Antibody Fv design against a Massilia Rap1a domain protein

The Fv covers a largely helical surface of a Rap1a immunity protein domain-containing protein from Massilia, where charged side chains mingle with methionines and aromatic rings. All structures here are computed, and effects on binding are inferred from those models rather than measured.

Target: MTGEQFVRDMVAMPKNDLASLRRERAMGYMDGLLDGTVGVRWCPNGQPVAHELSYEAAEQMKRLPPHQLTGSAAELALSMVSKIYPCPTPGSKP

Starting Fv: VH: EVQLQQSGPELVKPGASVKMSCKASGYISSRDEMHWNKQSHGKSLEWIGYISLDGRNIGYNHKFKGKATLTVDKSSSTAYMDVRTLTSEDSAVYYCGRGYFGMMTYWGQGTTLTVSS VL: DVLMTQTPLSLPVSLGDQASISCRSSQTLLTPFGLQRLEWYLQKPGQSPKLLIYKGSDRASGVPDRFSGSGSGTDFTLKISRVEAEDLGVYYCFQTNQIPFTFGGGTKLEIK

Predicted complex (target, then binder):
């Protein structure tokens, strides 16, 4: 899924069945990505993680220059989530 | 078109319980949220909690924890709120709102609860 | 809990006037992603609330551009550039940054 598709499907309030299905697909894409990378690419470290993380990532992607959105939504999202919830390095603060 | 149909008005005695419903029509994402709000006569809105329509995420206002219980029937797209140990302070209009991280774009018509001896 | 304080409580206006409603939160509504978790609702007499503004400044679908939201962090403003009769009712701010989510006390917009 491209960044453009992900932003389009997640940010707009769904007004019909097709829009709702596209959003559910985009949410599932992000759920699978985050489940598969937690503890490795991003680390909540006991901090609360909002269930709306996928939506927050999409809104942040919307602010990027359009040429950056032609790439993978997965890589854009992980880049953003890992900055907010970095995995600790050995000997760093919790 | 999405619509939310709430159950009808309730007149109940103190100490009883009531179970209200909010049925969503149209296509519904299982990850959408059903929020519940209380509005006592002449007062502001108060958020009670939410439940996702897949039933996997629930959040309560601590003031209502133990007082209100949120459930959902996935097959009928119907959210329920059970309010127990009723007192006159529970008399209010209760709204369901279908939202996405609180952005409640669709609201039910409200259920009026009157608790009277 | 996040306390939401609205001012004024009542705002009498003439049709065509500009109106301004303030909402202040006891804690920041800025998410780690830099979004404002602040919404504005209008409840017209005898009706359910209706979403006007989300993320502090984004208009919901079908909301006229005479409505604008602004502010950040703890201080937010809803402006109506030219009040129409259909705008009358009670305005609520609502935060979704921290459970429990909380409404402001409301601002009644009414004709003078």
């Amino acid at each position: 899924m491209t960044g453009e598709q992900f932003v389009r499907d997640m940010v707009a309030m769904p007004k019909n069945d097709l829009a709702s299905l596209r959003r559910e697909r985009a949410m599932g894409y992000m759920d699978g990505l985050l489940d598969g990378t937690v503890g490795v690419r991003w680390c909540p470290n006991g901090q609360p993680v909002a269930h709306e993380l996928s939506y927050e990532a999409a809104e942040q992607m919307k602010r990027l220059p359009p040429h950056q959105l032609t790439g993978s939504a997965a890589e854009l999202a992980l880049s953003m989530v890992s900055k907010i919830y970095p995995c600790p390095t050995p000997g760093s603060k919790p | 078109e999405v619509q939310l149909q709430q159950s009808g008005p309730e007149l109940v005695k103190p100490g009883a319980s009531v179970k209200m419903s909010c049925k969503a029509s149209g296509y519904i994402s299982s990850r959408d949220e059903m929020h519940w709000n209380k509005q006592s006569h002449g007062k502001s809105l108060e958020w009670i909690g939410y439940i996702s329509l897949d039933g996997r995420n629930i959040g309560y206002n601590h003031k209502f924890k133990g007082k209100a219980t949120l459930t959902v029937d996935k097959s009928s797209s119907t959210a329920y709120m059970d309010v127990r140990t009723l007192t006159s302070e529970d008399s209010a209009v209760y709204y369901c709102g279908r939202g996405y991280f609180g952005m409640m774009t669709y609201w039910g018509q409200g259920t009026t609860l009157t608790v009277s001896s | 809990d996040v306390l939401m304080t609205q001012t004024p409580l009542s705002l009498p206006v003439s049709l065509g006037d500009q109106a301004s409603i303030s909402c202040r939160s006891s804690q920041t509504l800025l998410t780690p992603f830099g979004l404002q978790r602040l919404e504005w609702y209008l409840q017209k007499p005898g009706q359910s609330p209706k979403l006007l503004i989300y993320k502090g400044s984004d208009r919901a679908s079908g909301v006229p551009d005479r409505f604008s939201g602004s502010g950040s962090g703890t201080d937010f403003t809803l402006k109506i550039s030219r009040v129409e009769a259909e705008d009358l009712g009670v305005y609520y701010c609502f935060q979704t940054n921290q459970i429990p989510f909380t409404f402001g006390g409301g601002t009644k917009l009414e004709i003078k």

Residues are numbered sequentially along each chain, without an antibody numbering scheme. Each step edits the reference, the best design so far, and is compared with it.

1. With heavy p.Tyr50Ala in CDR-H2, the Fv is expected to be a weaker binder. The tyrosine packs against His51 in a target loop, while the alanine variant cannot be placed reliably. Removing the ring may leave this edge of the interface poorly supported.

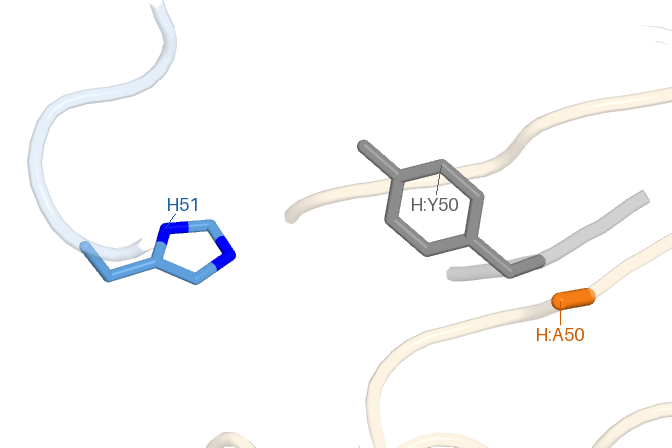
Heavy p.Tyr50Ala beside target His51, with the old side chain gray, the new one orange and target residues blue. Dashes in these pictures mark polar contacts in a single prediction; the description keeps to bonds found in a majority of the models.

2. Heavy p.Tyr27Phe in CDR-H1 leaves predicted binding about level. Tyrosine lies against target Asp17, Ser20 and Leu21, with a backbone hydrogen bond to Asp17. Phenylalanine loses that bond and Leu21 but reaches the target's Pro14–Asn16 loop, apparently an even trade. The reference stands.

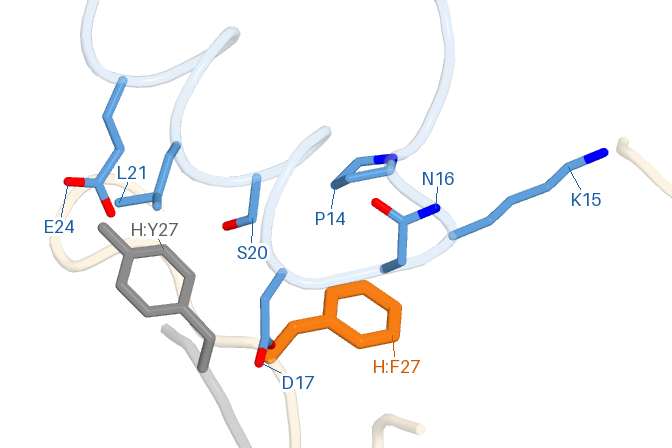
Heavy p.Tyr27Phe with target Pro14 to Asp17, Ser20, Leu21 and Glu24.

3. Light p.Phe33Leu in CDR-L1 is expected to bind about as well, and is not kept. Phenylalanine covers target Leu53, Glu56, Gln60, Met80 and Ile84. Leucine retains Glu56 and Ile84 and makes a backbone hydrogen bond to Gln60, while heavy Tyr50 loses target His51. A smaller hydrophobic residue seems sufficient here.

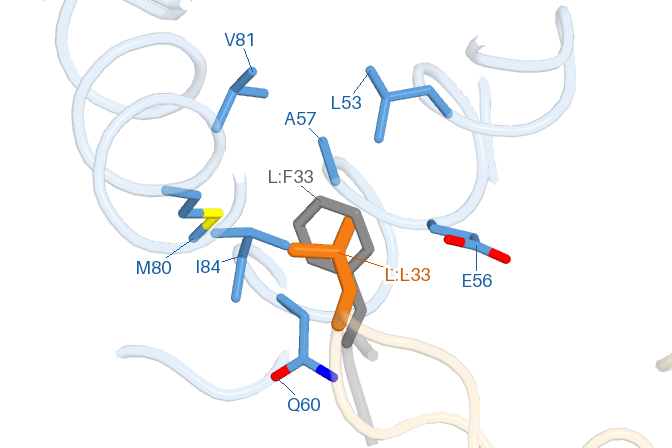
Light p.Phe33Leu among target Leu53, Glu56, Gln60, Met80 and Ile84.

4. Combining heavy p.Asp32Phe with light p.Leu35Thr gives what is expected to be a much weaker binder. In the reference, the CDR-H1 aspartate forms a salt bridge with target Arg23, and the CDR-L1 leucine rests on target Glu56 and Glu59. No dependable complex emerges, and either the lost charge or the shorter side chain could be responsible.

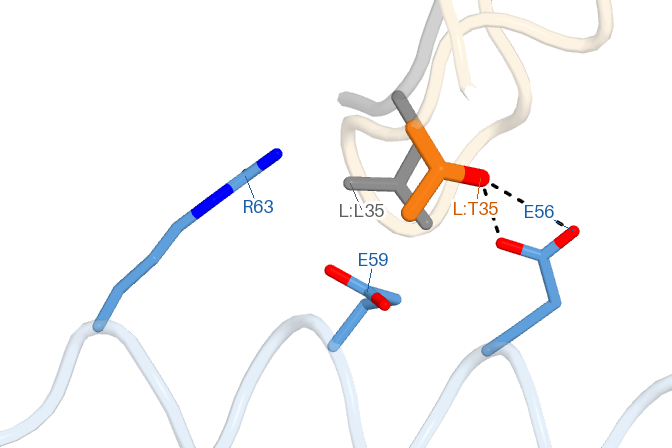
Light p.Leu35Thr near target Glu56, Glu59 and Arg63.

5. Light p.Gly34Asp in CDR-L1 makes little difference to expected binding and is dropped. The glycine backbone hydrogen-bonds to target Arg63. Aspartate could in principle pair with that arginine, but only grazes it and target Gln60. Heavy Tyr50 again loses target His51, so that contact alone probably does not explain step 1.

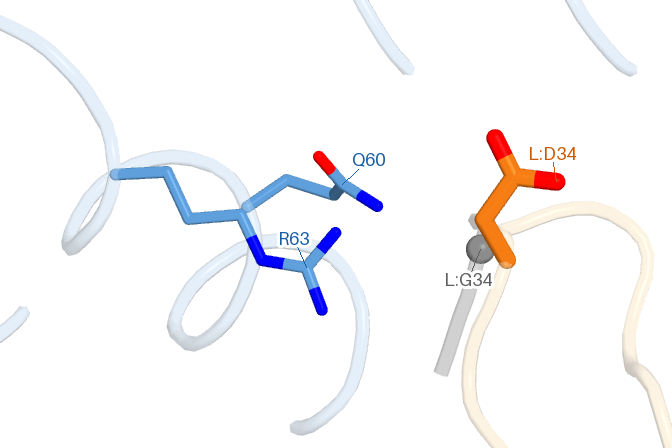
Light p.Gly34Asp beside target Gln60 and Arg63.

6. A weaker binder is expected from heavy p.Gly26Glu together with heavy p.Phe101Glu. The CDR-H1 glycine brushes target Asp17, and the CDR-H3 phenylalanine packs against target His51, Glu52 and Tyr55. Both edits put negative charge near acidic target residues. Repulsion is plausible, but the variant's placement is uncertain and the effects cannot be separated.

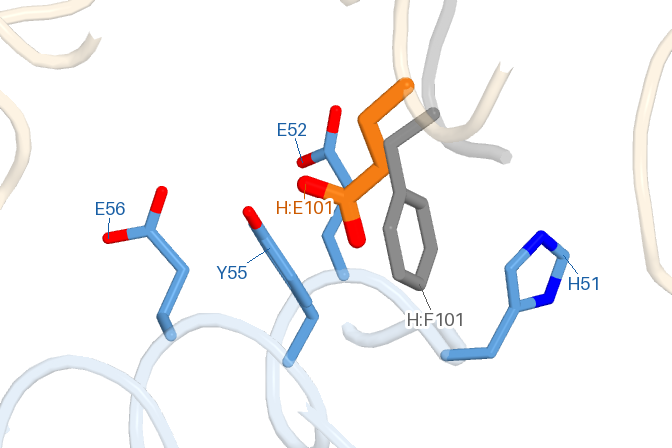
Heavy p.Phe101Glu with target His51, Glu52, Tyr55 and Glu56.

7. Heavy p.Phe101Asn plus light p.Leu35Arg is expected to be a far weaker binder. Polar groups replace the nonpolar side chains lying against target Tyr55 and Glu56, respectively. Although arginine might seem suited to the target's Glu56 and Glu59, no credible binding arrangement is found, and neither edit can be singled out.

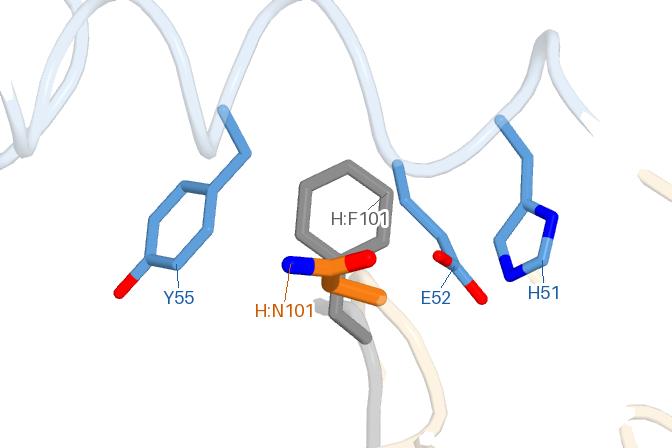
Heavy p.Phe101Asn with target His51, Glu52 and Tyr55.

8. When heavy p.Asp32Asn accompanies light p.Tyr54Gly, the expectation is a much weaker binder. Asparagine lacks the charge for the salt bridge to target Arg23. Glycine removes a framework ring that only skims target Met13 and Tyr55 but may support nearby loops. With no trustworthy model of the complex, both explanations remain open.

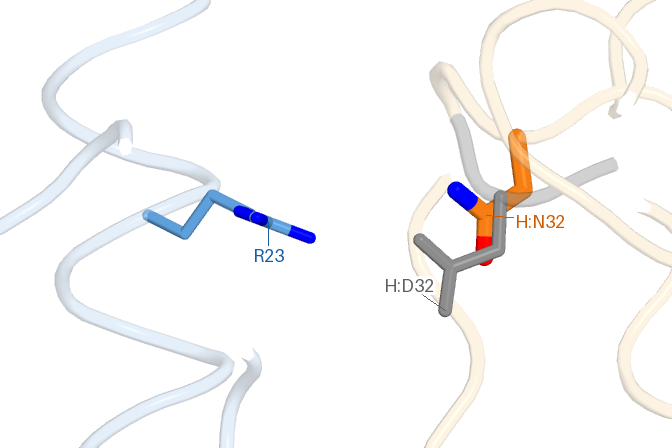
Heavy p.Asp32Asn beside target Arg23.

9. Heavy p.Ser29Thr with light p.Tyr54Leu is expected to be a stronger binder and becomes the reference. In CDR-H1, serine's hydrogen bond to target Glu24 gives way to threonine packing against target Ser20, Arg23 and Glu24. The framework leucine makes no lasting target contact, and heavy Tyr27 gains target Pro14. Threonine's extra methyl may fit the helix better, though the edits share the credit.

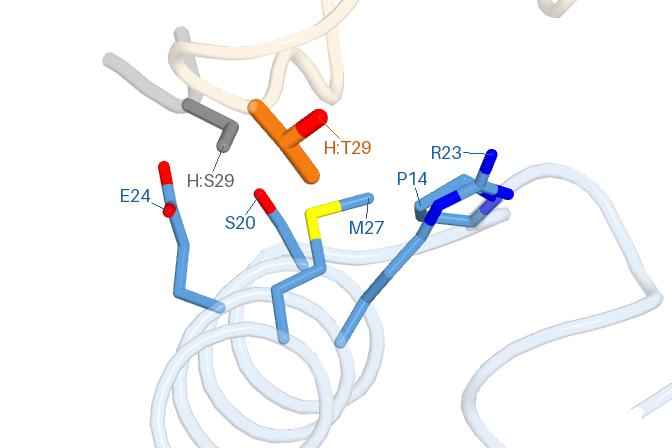
Heavy p.Ser29Thr with target Pro14, Ser20, Arg23, Glu24 and Met27.

10. From heavy p.Phe101Ala, a much stronger binder is expected, and the edit is carried forward. Alanine touches target Glu52 and Tyr55, just as phenylalanine does in the reference. Neighboring heavy Tyr100 gains packing on target Met10 and a hydrogen bond to Glu52. Heavy Thr105 reaches target Met13, while heavy Thr29 leaves target Glu24. Shedding the ring may let CDR-H3 settle more snugly.

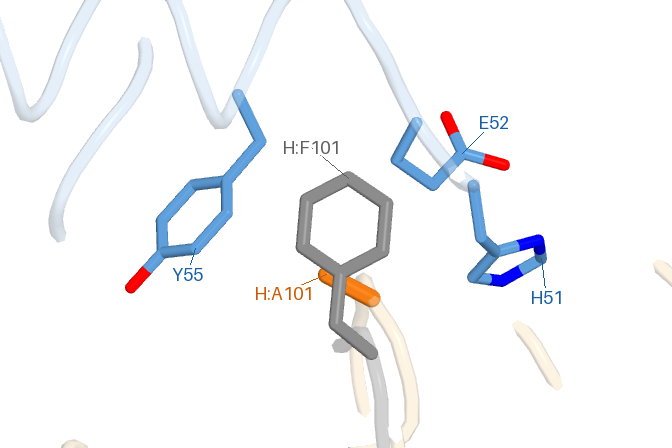
Heavy p.Phe101Ala with target His51, Glu52 and Tyr55.

11. Heavy p.Ala101Ser is expected to be a far weaker binder. Serine keeps target Tyr55 but loses Glu52. Heavy Tyr100 trades target Met10 and Met27 for Met13 and gives up its hydrogen bond to Glu52. Small size is evidently not enough, perhaps because a hydroxyl is costly to bury here.

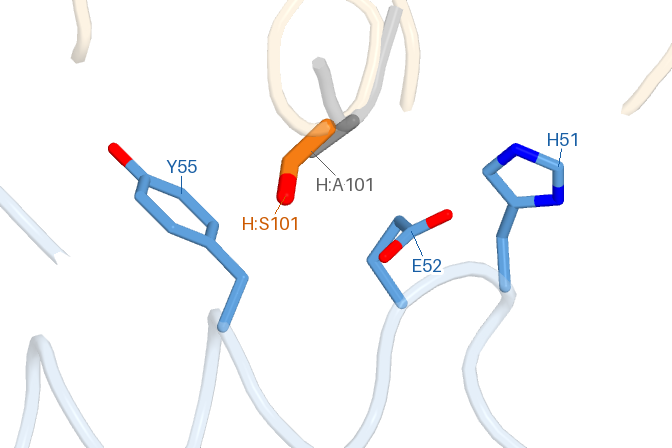
Heavy p.Ala101Ser with target His51, Glu52 and Tyr55.

12. The Fv carrying heavy p.Tyr100Val is expected to be a weaker binder. The CDR-H3 tyrosine spans target Met10, Arg23, Met27, Glu52 and Tyr55, whereas valine reaches only Tyr55. Light Arg37 and light Phe101 also lose their hold on target His51. Valine is probably too short to bridge these parts of the target.

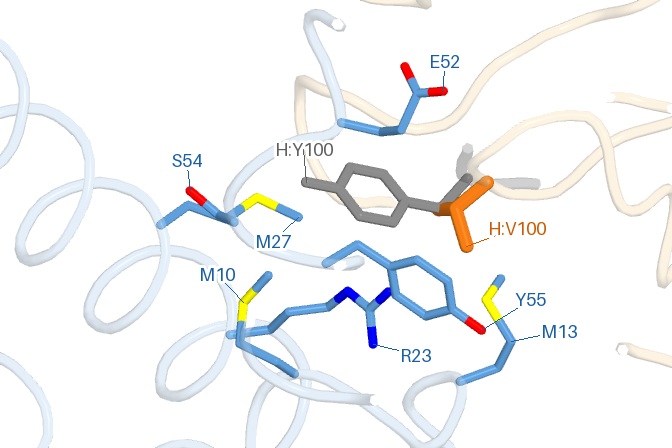
Heavy p.Tyr100Val among target Met10, Arg23, Met27, Glu52 and Tyr55.

13. Predicted binding hardly moves with heavy p.Thr105Gln in CDR-H3, so threonine stays. It packs on target Met13, while glutamine finds no stable partner. Heavy Tyr100 loses target Arg23 and Glu52, and heavy Ile28 gains a backbone hydrogen bond to target Ser20, which may partly compensate.

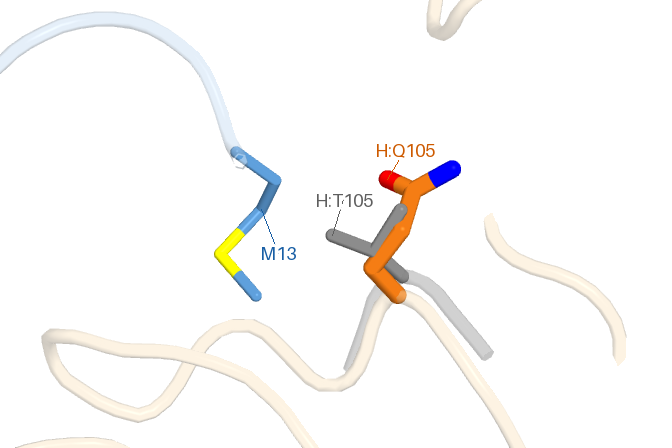
Heavy p.Thr105Gln beside target Met13.

14. Heavy p.Asn57Tyr in CDR-H2 is expected to be an equivalent binder and is not adopted. Asparagine has no consistent target contact, and tyrosine adds packing on target His51. Meanwhile heavy Tyr100 loses target Met10 and its hydrogen bond to Glu52, possibly cancelling the gain.

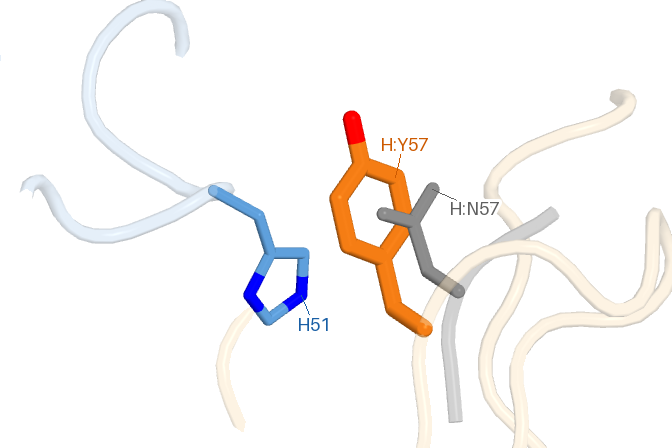
Heavy p.Asn57Tyr beside target His51.

15. For light p.Pro32Tyr in CDR-L1, a much weaker binder is expected. Proline sits against target Ile84, and the tyrosine variant has no well-defined placement. The large ring may crowd the site, or the loop may depend on proline's rigidity.

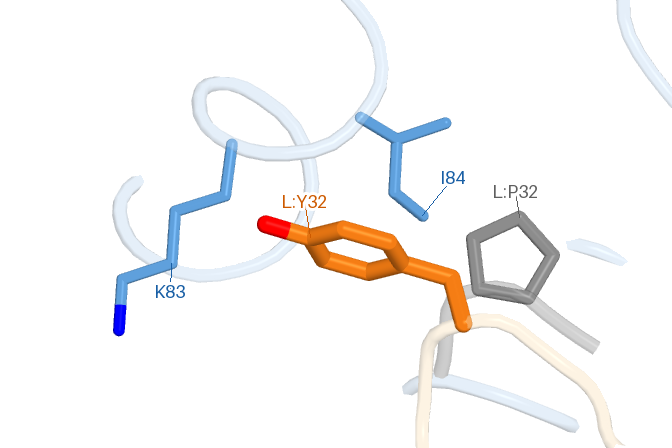
Light p.Pro32Tyr near target Lys83 and Ile84.

16. Heavy p.Glu33Ile in CDR-H1 is expected to make a far weaker binder. Glutamate hydrogen-bonds to target His51 despite lying near the like-charged Glu52, while isoleucine makes no lasting contact. Heavy Tyr100 and Ala101 both lose target Glu52, although heavy Arg31 gains a salt bridge to target Glu24. Holding His51 seems to matter more than relieving the repulsion.

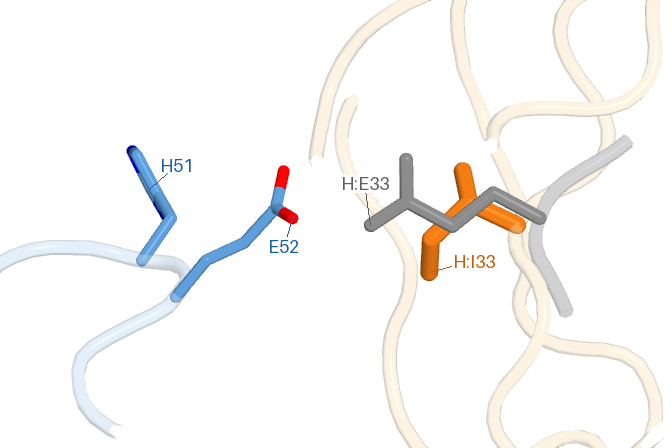
Heavy p.Glu33Ile beside target His51 and Glu52.

The best design overall comes from step 10 and carries heavy p.Ser29Thr, heavy p.Phe101Ala and light p.Tyr54Leu. It is expected to be a much stronger binder than the starting Fv, with moderate confidence in the modelled interface.

Final Fv: VH: EVQLQQSGPELVKPGASVKMSCKASGYITSRDEMHWNKQSHGKSLEWIGYISLDGRNIGYNHKFKGKATLTVDKSSSTAYMDVRTLTSEDSAVYYCGRGYAGMMTYWGQGTTLTVSS VL: DVLMTQTPLSLPVSLGDQASISCRSSQTLLTPFGLQRLEWYLQKPGQSPKLLILKGSDRASGVPDRFSGSGSGTDFTLKISRVEAEDLGVYYCFQTNQIPFTFGGGTKLEIK

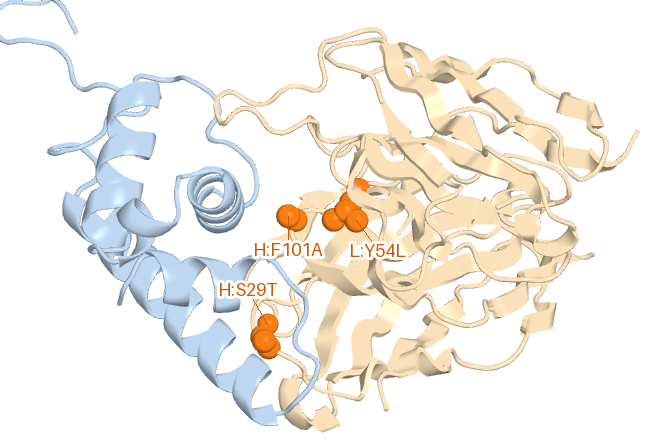
The final complex, with the target pale blue, the Fv pale orange and side chains that differ from the start as orange spheres.

Against this target, the predictions favor a large aromatic residue at heavy 100, reaching from target Met10 and Met27 to Tyr55, beside a small nonpolar residue at heavy 101. Around target His51 they favor a hydrogen-bonding glutamate at heavy 33 and a ring at heavy 50. Near target Ile84, they favor proline at light 32 and either phenylalanine or leucine at light 33.

The final model also pairs heavy Arg31 with target Asp31, light Arg37 with target Glu56, and light Lys55 with target Glu59, though no step tests these residues. Heavy Thr29 and light Leu54 are supported only as a pair. Heavy Asp32 and light Leu35 are prudent to retain, but are edited only alongside other positions.

The predictions argue against bulk or polarity at heavy 101, a short side chain at heavy 50 or 100, a hydrophobic replacement at heavy 33, and a large ring at light 32.